Target, the penicillinase repressor from Lachnospiraceae: MKNLKLSNKEMDVMLVFWNSDEALASSDIPKIESSLNINTVRVAIKNLLKKSVIEVADIAQRGTVLTRTYRPTISFEDYLSGQLEHMNFNSLNLMSTLIRRETNDENLDELEKIIQEHRHSIK

Starting minibinder, 68 residues: MTKEEYKKKYKKFRKLQQKVFKKIMKKNGGLSIDEMILIALYLYAKATGDKEKMDEMMEEFKKYLEKN

Here is the predicted structure of the unmutated complex.
């Protein structure tokens, strides 16, 4: 997976998106994270669009105006996995150890379900 | 647990998680070994969906913030 580099402000904005269950307009973000001003958010969104880590989700009404809403194209977990891969962290070795020590059958069932769903998606 | 109780606990967890990962990802020089292990443990707990593992992650997040 390619190394995705985000500036500090881009990361702040991405964390707001990843923490949201809904697509967000640029004006929504300062209301959720008051440390981010609207001008910073707009610049970050422009750059995040160029990096293809967010996309336009819909056009929605906010008050009296129509505005774009955005959503992530990658999950936070996918982003984290990419960072570990970039650092050459041996996540497979650690994951294998955790699985072998796992005693909860429901957890093992969920992990197996993920594997099966992934196999179906790559066919 | 009721929907309201679950939402409240989940909101606390997401705030704590957000605070930790803001610190981790804003650091210069990349990730330390301890930070990479913390991330991997988080990813494993998330994949299982096990509420007890997520509670343990809350404690690991608190420990990280105390040290950093």
């Amino acid at each position: 997976m390619k190394n995705l580099k985000l500036s500090n402000k881009e990361m702040d904005v991405m964390l707001v998106f990843w923490n949201s269950d809904e697509a967000l307009a640029s004006s929504d973000i300062p209301k959720i994270e008051s440390s981010l001003n609207i001008n910073t958010v707009r610049v970050a969104i422009k750059n995040l669009l160029k990096k293809s880590v967010i996309e336009v989700a819909d056009i929605a009404q906010r008050g009296t105006v129509l505005t774009r809403t955005y959503r992530p194209t990658i999950s936070f977990e996918d982003y984290l996995s990419g960072q570990l891969e970039h650092m050459n962290f041996n996540s497979l070795n650690l994951m294998s150890t955790l699985i072998r020590r796992e005693t909860n059958d429901e957890n093992l069932d969920e992990l197996e379900k993920i594997i099966q769903e992934h196999r179906h998606s790559i066919k | 647990m009721t929907k309201e109780e679950y939402k409240k606990k989940y909101k606390k967890f997401r705030k704590l998680q957000q605070k930790v990962f803001k610190k981790i990802m804003k650091k210069n020089g990349g990730l330390s070994i301890d930070e990479m292990i913390l991330i991997a443990l988080y990813l494993y707990a998330k994949a299982t969906g096990d509420k007890e593992k997520m509670d343990e992650m809350m404690e690991e997040f608190k420990k990280y913030l105390e040290k950093n």

The site is a largely helical surface of the target. The binder's first helix lies across target Leu15, Asn19, Phe76 and Leu80. Its second helix covers the hydrophobic run from target Leu80 through Leu84, Met87 and Phe89 to Leu98, and makes polar contacts with target Glu77 and Glu102. All structures and binding effects here are computed, and none is measured.

## Round 1: positions 17, 36, 46 and 57

With Q17F, M36K, K46H and M57L, predicted engagement of the target intensifies, and this variant becomes the current lead. Binder Gln17 only grazes target Phe76, whereas Phe17 rests against both Phe76 and Leu80, plausibly burying more hydrophobic surface. Binder Lys36 keeps only target Phe89 of methionine's partners, His46 gives up a salt bridge to target Glu77, and position 57 stays off the interface. Binder Arg14 now pairs with that glutamate.

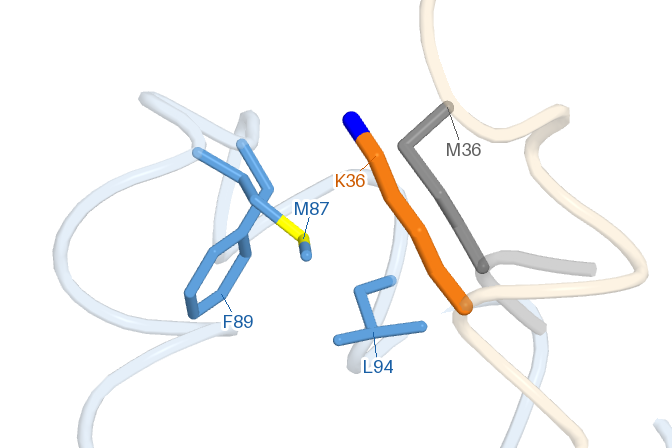
M36K near target Met87, Phe89 and Leu94, with the old binder overlaid on the new pose (old side chain gray, new orange, target residues blue). Throughout, dashed lines are the polar contacts of just the one model drawn; the text counts only contacts that most of the models share.

## Round 2: positions 14, 17, 18 and 21

For predicted binding, R14V, F17W, Q18N and F21W together are very harmful. No reliable pose emerges, so explanations are tentative. Valine cannot form binder Arg14's salt bridge, and two tryptophans may crowd the space around target Phe76 and Leu80.

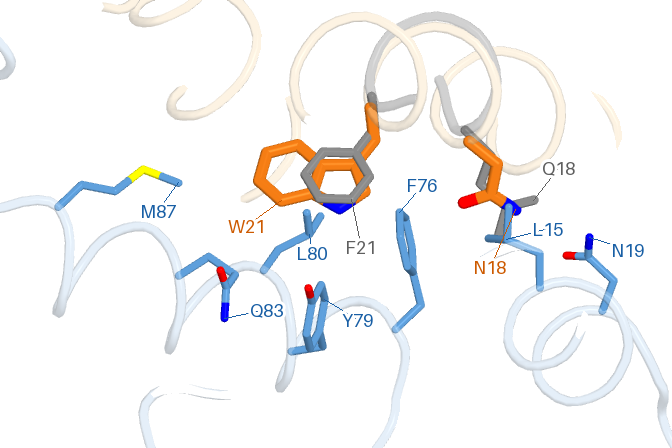
F21W and Q18N overlaid on the earlier pose, near target Leu15, Asn19, Phe76 and Leu80.

## Round 3: positions 14, 15, 18 and 46

Against the current lead, R14L, K15R, Q18M and H46A are predicted to make a poorer binder. Binder Leu14 reaches target Phe76 but loses arginine's bonds to Glu77 and the Trp18 backbone. Binder Met18 drops the hydrogen bond to target Asn19, although Arg15 supplies one, and Ala46 scarcely reaches target Glu77. The added hydrophobic contact apparently does not repay these losses.

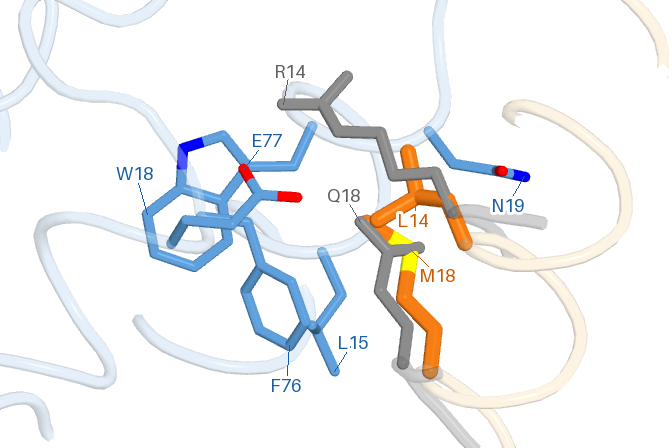
Q18M and R14L among target Leu15, Trp18, Asn19, Phe76 and Glu77.

## Round 4: positions 18, 33 and 37

The Q18L, I33E, I37E variant is thought to be less able to bind. Binder Leu18 still meets target Leu15 and Phe76 but cannot hydrogen-bond to Asn19, a possible cost. Neither new glutamate finds a steady partner.

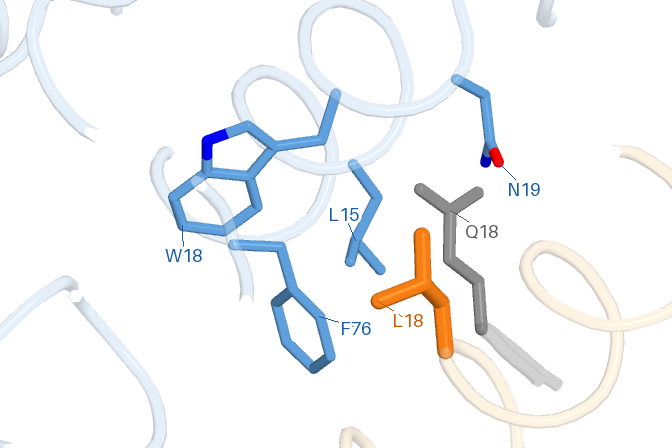
Q18L beside target Leu15, Asn19 and Phe76.

## Round 5: positions 17, 36 and 46

Where F17Q, K36M and H46K are made, predicted affinity falls steeply. This undoes round 1 except for M57L, so that substitution alone does not explain the earlier gain. Binder Met36 and Lys46 recover their old contacts, but Gln17 loses the packing against target Phe76 and Leu80, and binder Arg14 loses its salt bridge.

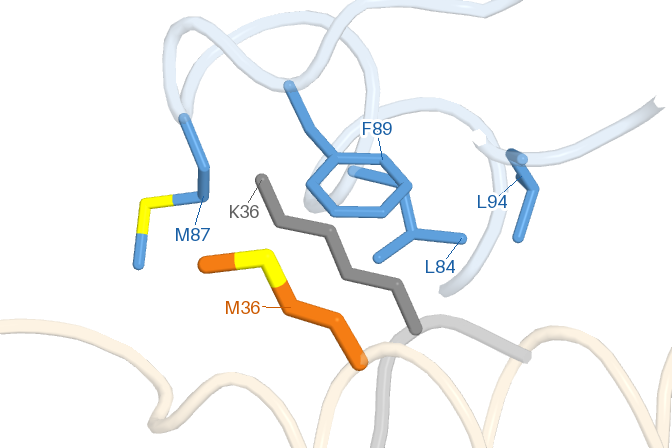
K36M beside target Leu84, Met87 and Phe89.

## Round 6: positions 14, 17 and 21

With R14I, F17L and F21N, predicted engagement wanes sharply, and the binder cannot be placed with confidence. Both binder rings covering target Phe76 and Leu80 are gone, and polar asparagine probably suits that hydrophobic patch poorly.

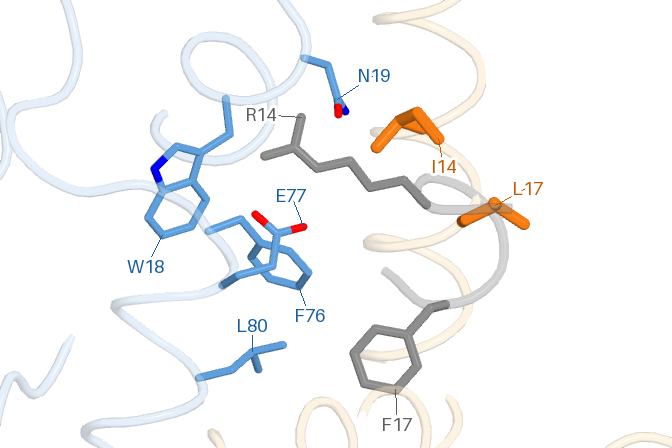
R14I and F17L overlaid on the earlier pose, near target Trp18, Phe76, Glu77 and Leu80.

## Round 7: positions 18, 38 and 42

For modelled binding, Q18M, L38S and Y42N are severely harmful, again leaving no trustworthy pose. Binder Tyr42 covers target Phe76 and Leu80 while hydrogen-bonding to Glu77, a span that asparagine is probably too short to match. Binder Leu38 has no steady target contact, so any cost of serine there may lie in the binder's fold.

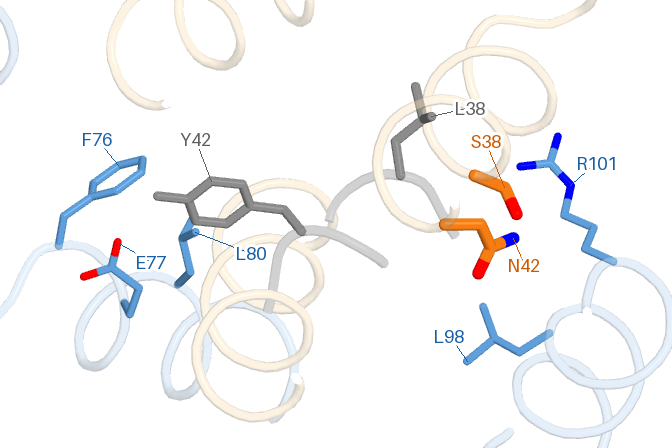
Y42N and L38S overlaid on the earlier pose, with target Phe76, Glu77, Leu80 and Leu98.

## Round 8: positions 14, 17, 33 and 46

R14K, F17Q, I33E and H46K are predicted to give a much poorer binder than the current lead. Binder Lys14 bonds to target Asn19 instead of Trp18 and Glu77, and Glu33 merely brushes target Phe89. As in round 5, binder Gln17 hardly reaches target Phe76, and the salt bridge from Lys46 to target Glu77 does not rescue the design.

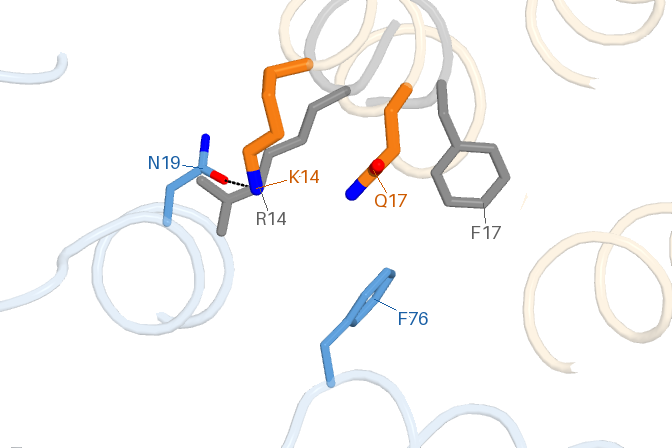
R14K and F17Q near target Asn19 and Phe76, with the old binder overlaid on the new pose.

## Round 9: positions 14, 37 and 39

The R14K, I37E, I39M variant is thought to be better able to bind, and it becomes the current lead. Binder Lys14 keeps the hydrogen bond to the target's Trp18 backbone and trades the salt bridge for contact with Phe76. Binder Glu37 leans on target Phe89, while flexible Met39 extends from target Leu84 to Leu80 and Met87. Fuller hydrophobic coverage may explain the gain, though no substitution is tested alone.

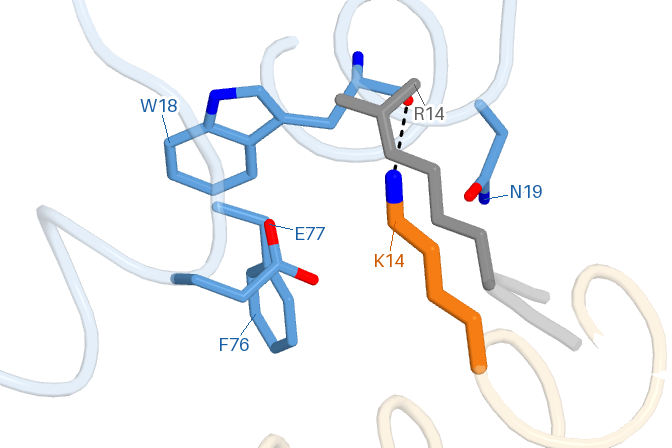
R14K among target Trp18, Asn19, Phe76 and Glu77.

## Round 10: positions 11, 42, 48 and 53

Where K11Y, Y42N, T48H and K53H are made, computed affinity drops heavily. Binder Asn42 retains only target Leu80, surrendering Phe76 and Glu77. Binder His48 leaves target Asn107 and Leu111, His53 loses the salt bridge to target Glu102, and Tyr11 finds no partner. The interface thins in several places at once.

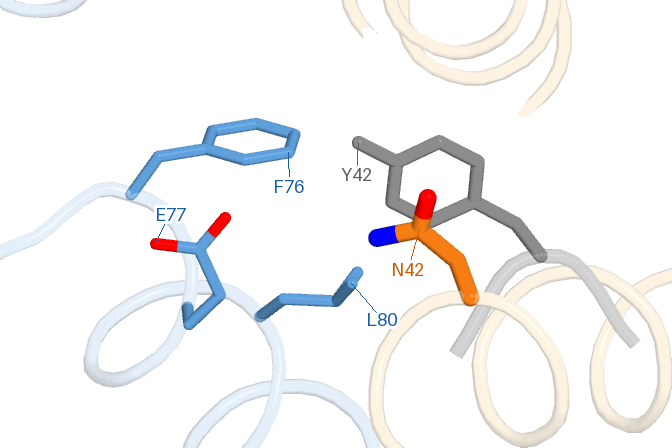
Y42N facing target Phe76, Glu77 and Leu80.

## Round 11: positions 10, 21 and 46

With Y10Q, F21L and H46S, predicted engagement persists about unchanged, and the current lead stands. Binder Leu21 loses target Met11 and Tyr79 but still covers Phe76 and Leu80, which may be this position's main job. Binder Gln10 and Ser46 largely let go of target Glu77, suggesting that those contacts are dispensable.

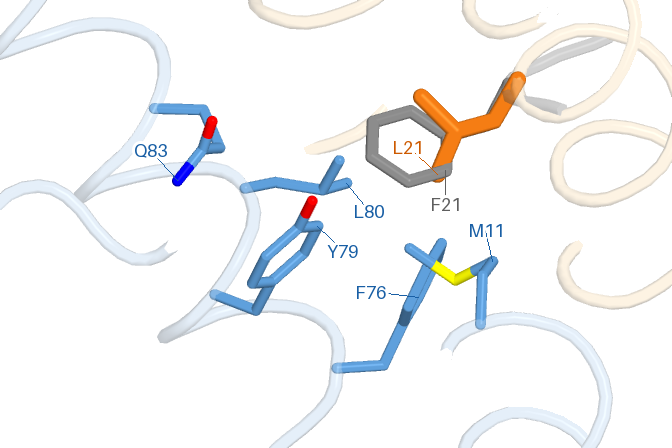
F21L among target Met11, Phe76, Tyr79 and Leu80.

## Round 12: positions 17, 31 and 53

For predicted binding, F17I, L31I and K53A are strongly harmful. Binder Ile17 is hydrophobic, yet it only skims target Phe76 and misses Leu80, so reach seems to matter too. Binder Ile31 keeps its contact with target Met87, while Ala53 loses the salt bridge to target Glu102, another possible cost.

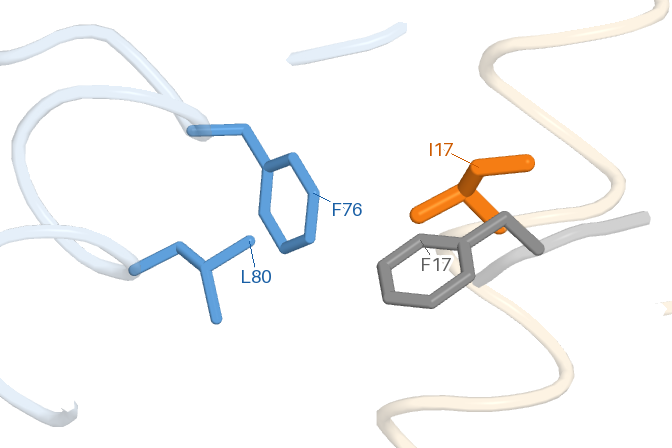
F17I beside target Phe76 and Leu80.

## Round 13: positions 14, 17 and 42

Against the current lead, K14L, F17R and Y42F are predicted to make a poorer binder, and the pose shifts. Binder Arg17 gains bonds to target Asn19 and Glu77 but leaves Leu80. Binder Leu14 loses the bond to the target's Trp18 backbone, and Phe42 keeps tyrosine's packing without the hydroxyl that bonds to target Glu77. The new polar contacts apparently fail to compensate.

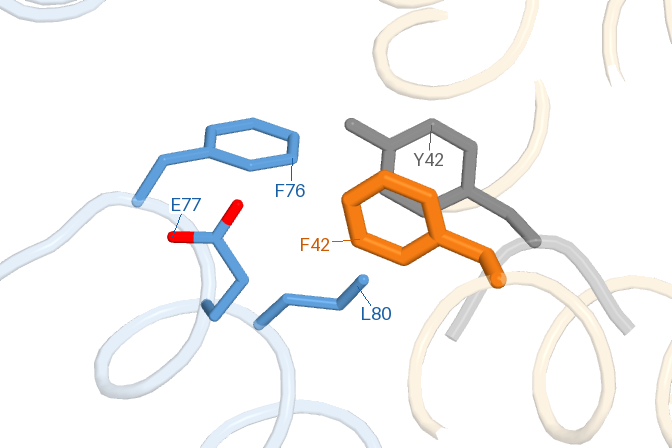
Y42F against target Phe76, Glu77 and Leu80.

## Round 14: positions 17, 18, 36 and 44

The F17V, Q18W, K36M, Y44I variant is thought to bind about as well as the current lead, which is retained. Binder Val17 keeps only target Phe76, Met36 only target Phe89, and Ile44 only target Leu98. The binder's new Trp18, however, spreads over target Met11, Leu15, Trp18, Phe76 and Tyr79 and bonds to the Met11 backbone. This large ring may offset the losses.

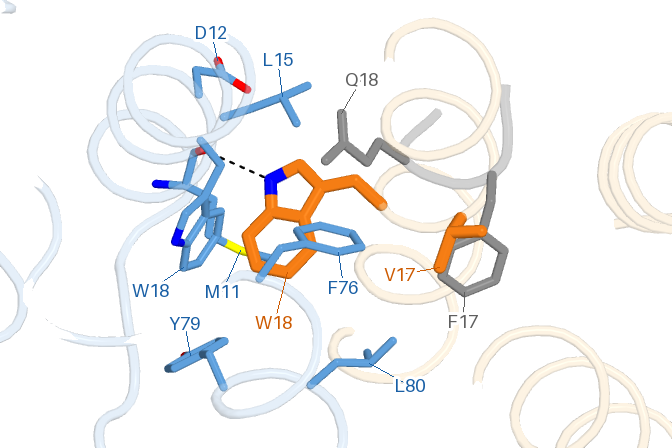
Q18W and F17V among target Met11, Leu15, Trp18, Phe76 and Tyr79.

## Round 15: positions 18, 36 and 37

Where Q18D, K36R and E37L are made, predicted affinity slips. Binder Asp18 still bonds to target Asn19 but no longer reaches Phe76. In the current lead, binder Lys36 lies along target Leu84, Met87 and Phe89 and bonds to the Met87 backbone. Arginine loses that bond and, like binder Leu37, misses target Phe89, so reduced coverage is a plausible cause.

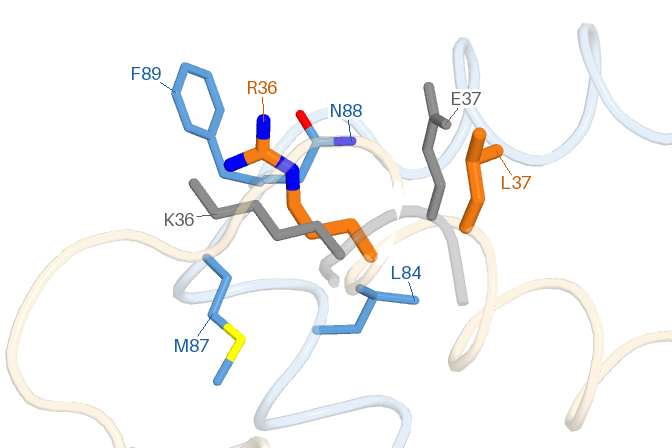
K36R and E37L near target Leu84, Met87 and Phe89.

## Round 16: positions 22, 44 and 48

With K22D, Y44R and T48H, predicted engagement wanes drastically, and no dependable pose is found. Binder Asp22 would face target Asp12 with a like charge where lysine forms a salt bridge. Binder Arg44 would bring charge to hydrophobic target Met95, Leu98 and Leu111, and His48 may fit poorly beside target Asn107.

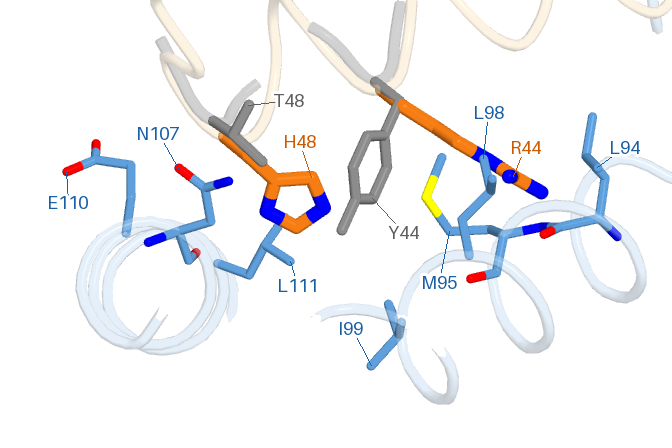
Y44R and T48H overlaid on the earlier pose, near target Met95, Leu98, Asn107 and Leu111.

## Round 17: positions 31, 33 and 40

For predicted binding, L31V, I33E and A40G are beneficial, and all are carried forward. Binder Val31 still touches target Met87, but Glu33 and Gly40 both lose target Phe89, with glycine only brushing Leu84 and Leu94. Binder Lys26 picks up target Asn8. These contacts do not readily explain the gain.

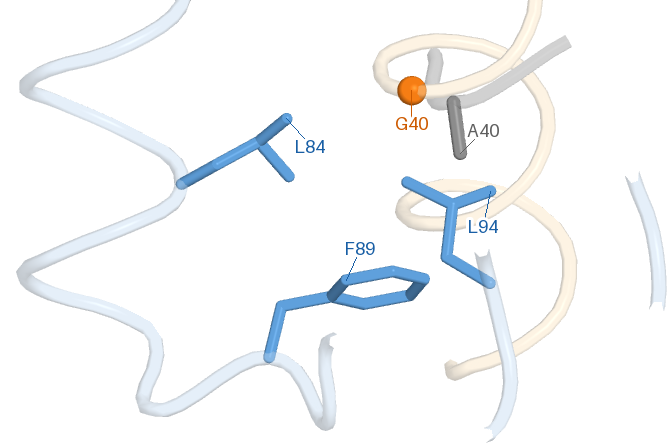
A40G near target Leu84, Phe89 and Leu94.

## The final design

The best design overall combines the substitutions of rounds 1, 9 and 17: MTKEEYKKKYKKFKKLFQKVFKKIMKKNGGVSEDEKELMGLYLYAHATGDKEKMDELMEEFKKYLEKN

It is predicted to bind far better than the starting design, with a confidently modelled interface.

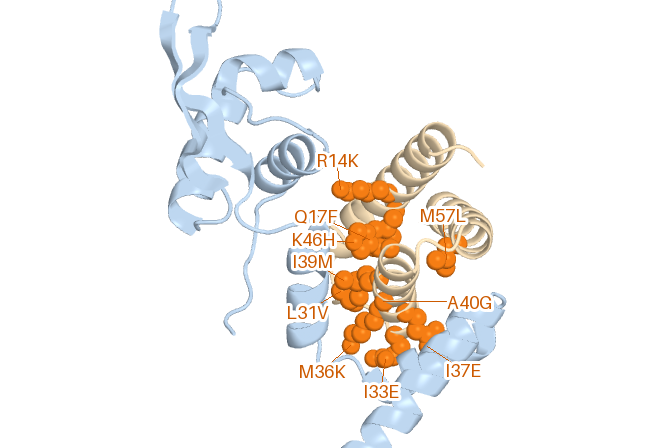
The final complex, with the target pale blue, the binder pale orange and side chains that differ from the start as orange spheres.

## What this target wants

The predictions favor thorough hydrophobic coverage of target Phe76 and Leu80. On the binder, this means phenylalanine at 17, phenylalanine or leucine at 21, and tyrosine at 42, whose hydroxyl also reaches target Glu77. Glutamine at 18 combines packing with a bond to target Asn19. Tryptophan there is a possible alternative, accompanying the only replacement of Phe17 that holds level.

Around target Leu84, Met87 and Phe89, the favored designs use long, flexible binder side chains: Lys36, Glu37 and Met39. They also have lysine at 14, Lys22 opposite target Asp12, and a residue at 44 that can pack against target Leu98. Binder positions 10 and 46 appear more forgiving.

The predictions disfavor polar residues at binder positions 17 and 21, asparagine at 42, aliphatic residues at 14, and probably an acid at 22 or a charge at 44. Because the substitutions come in groups, each preference is an inference, and extra salt bridges seem a poor trade for covering the central hydrophobic patch.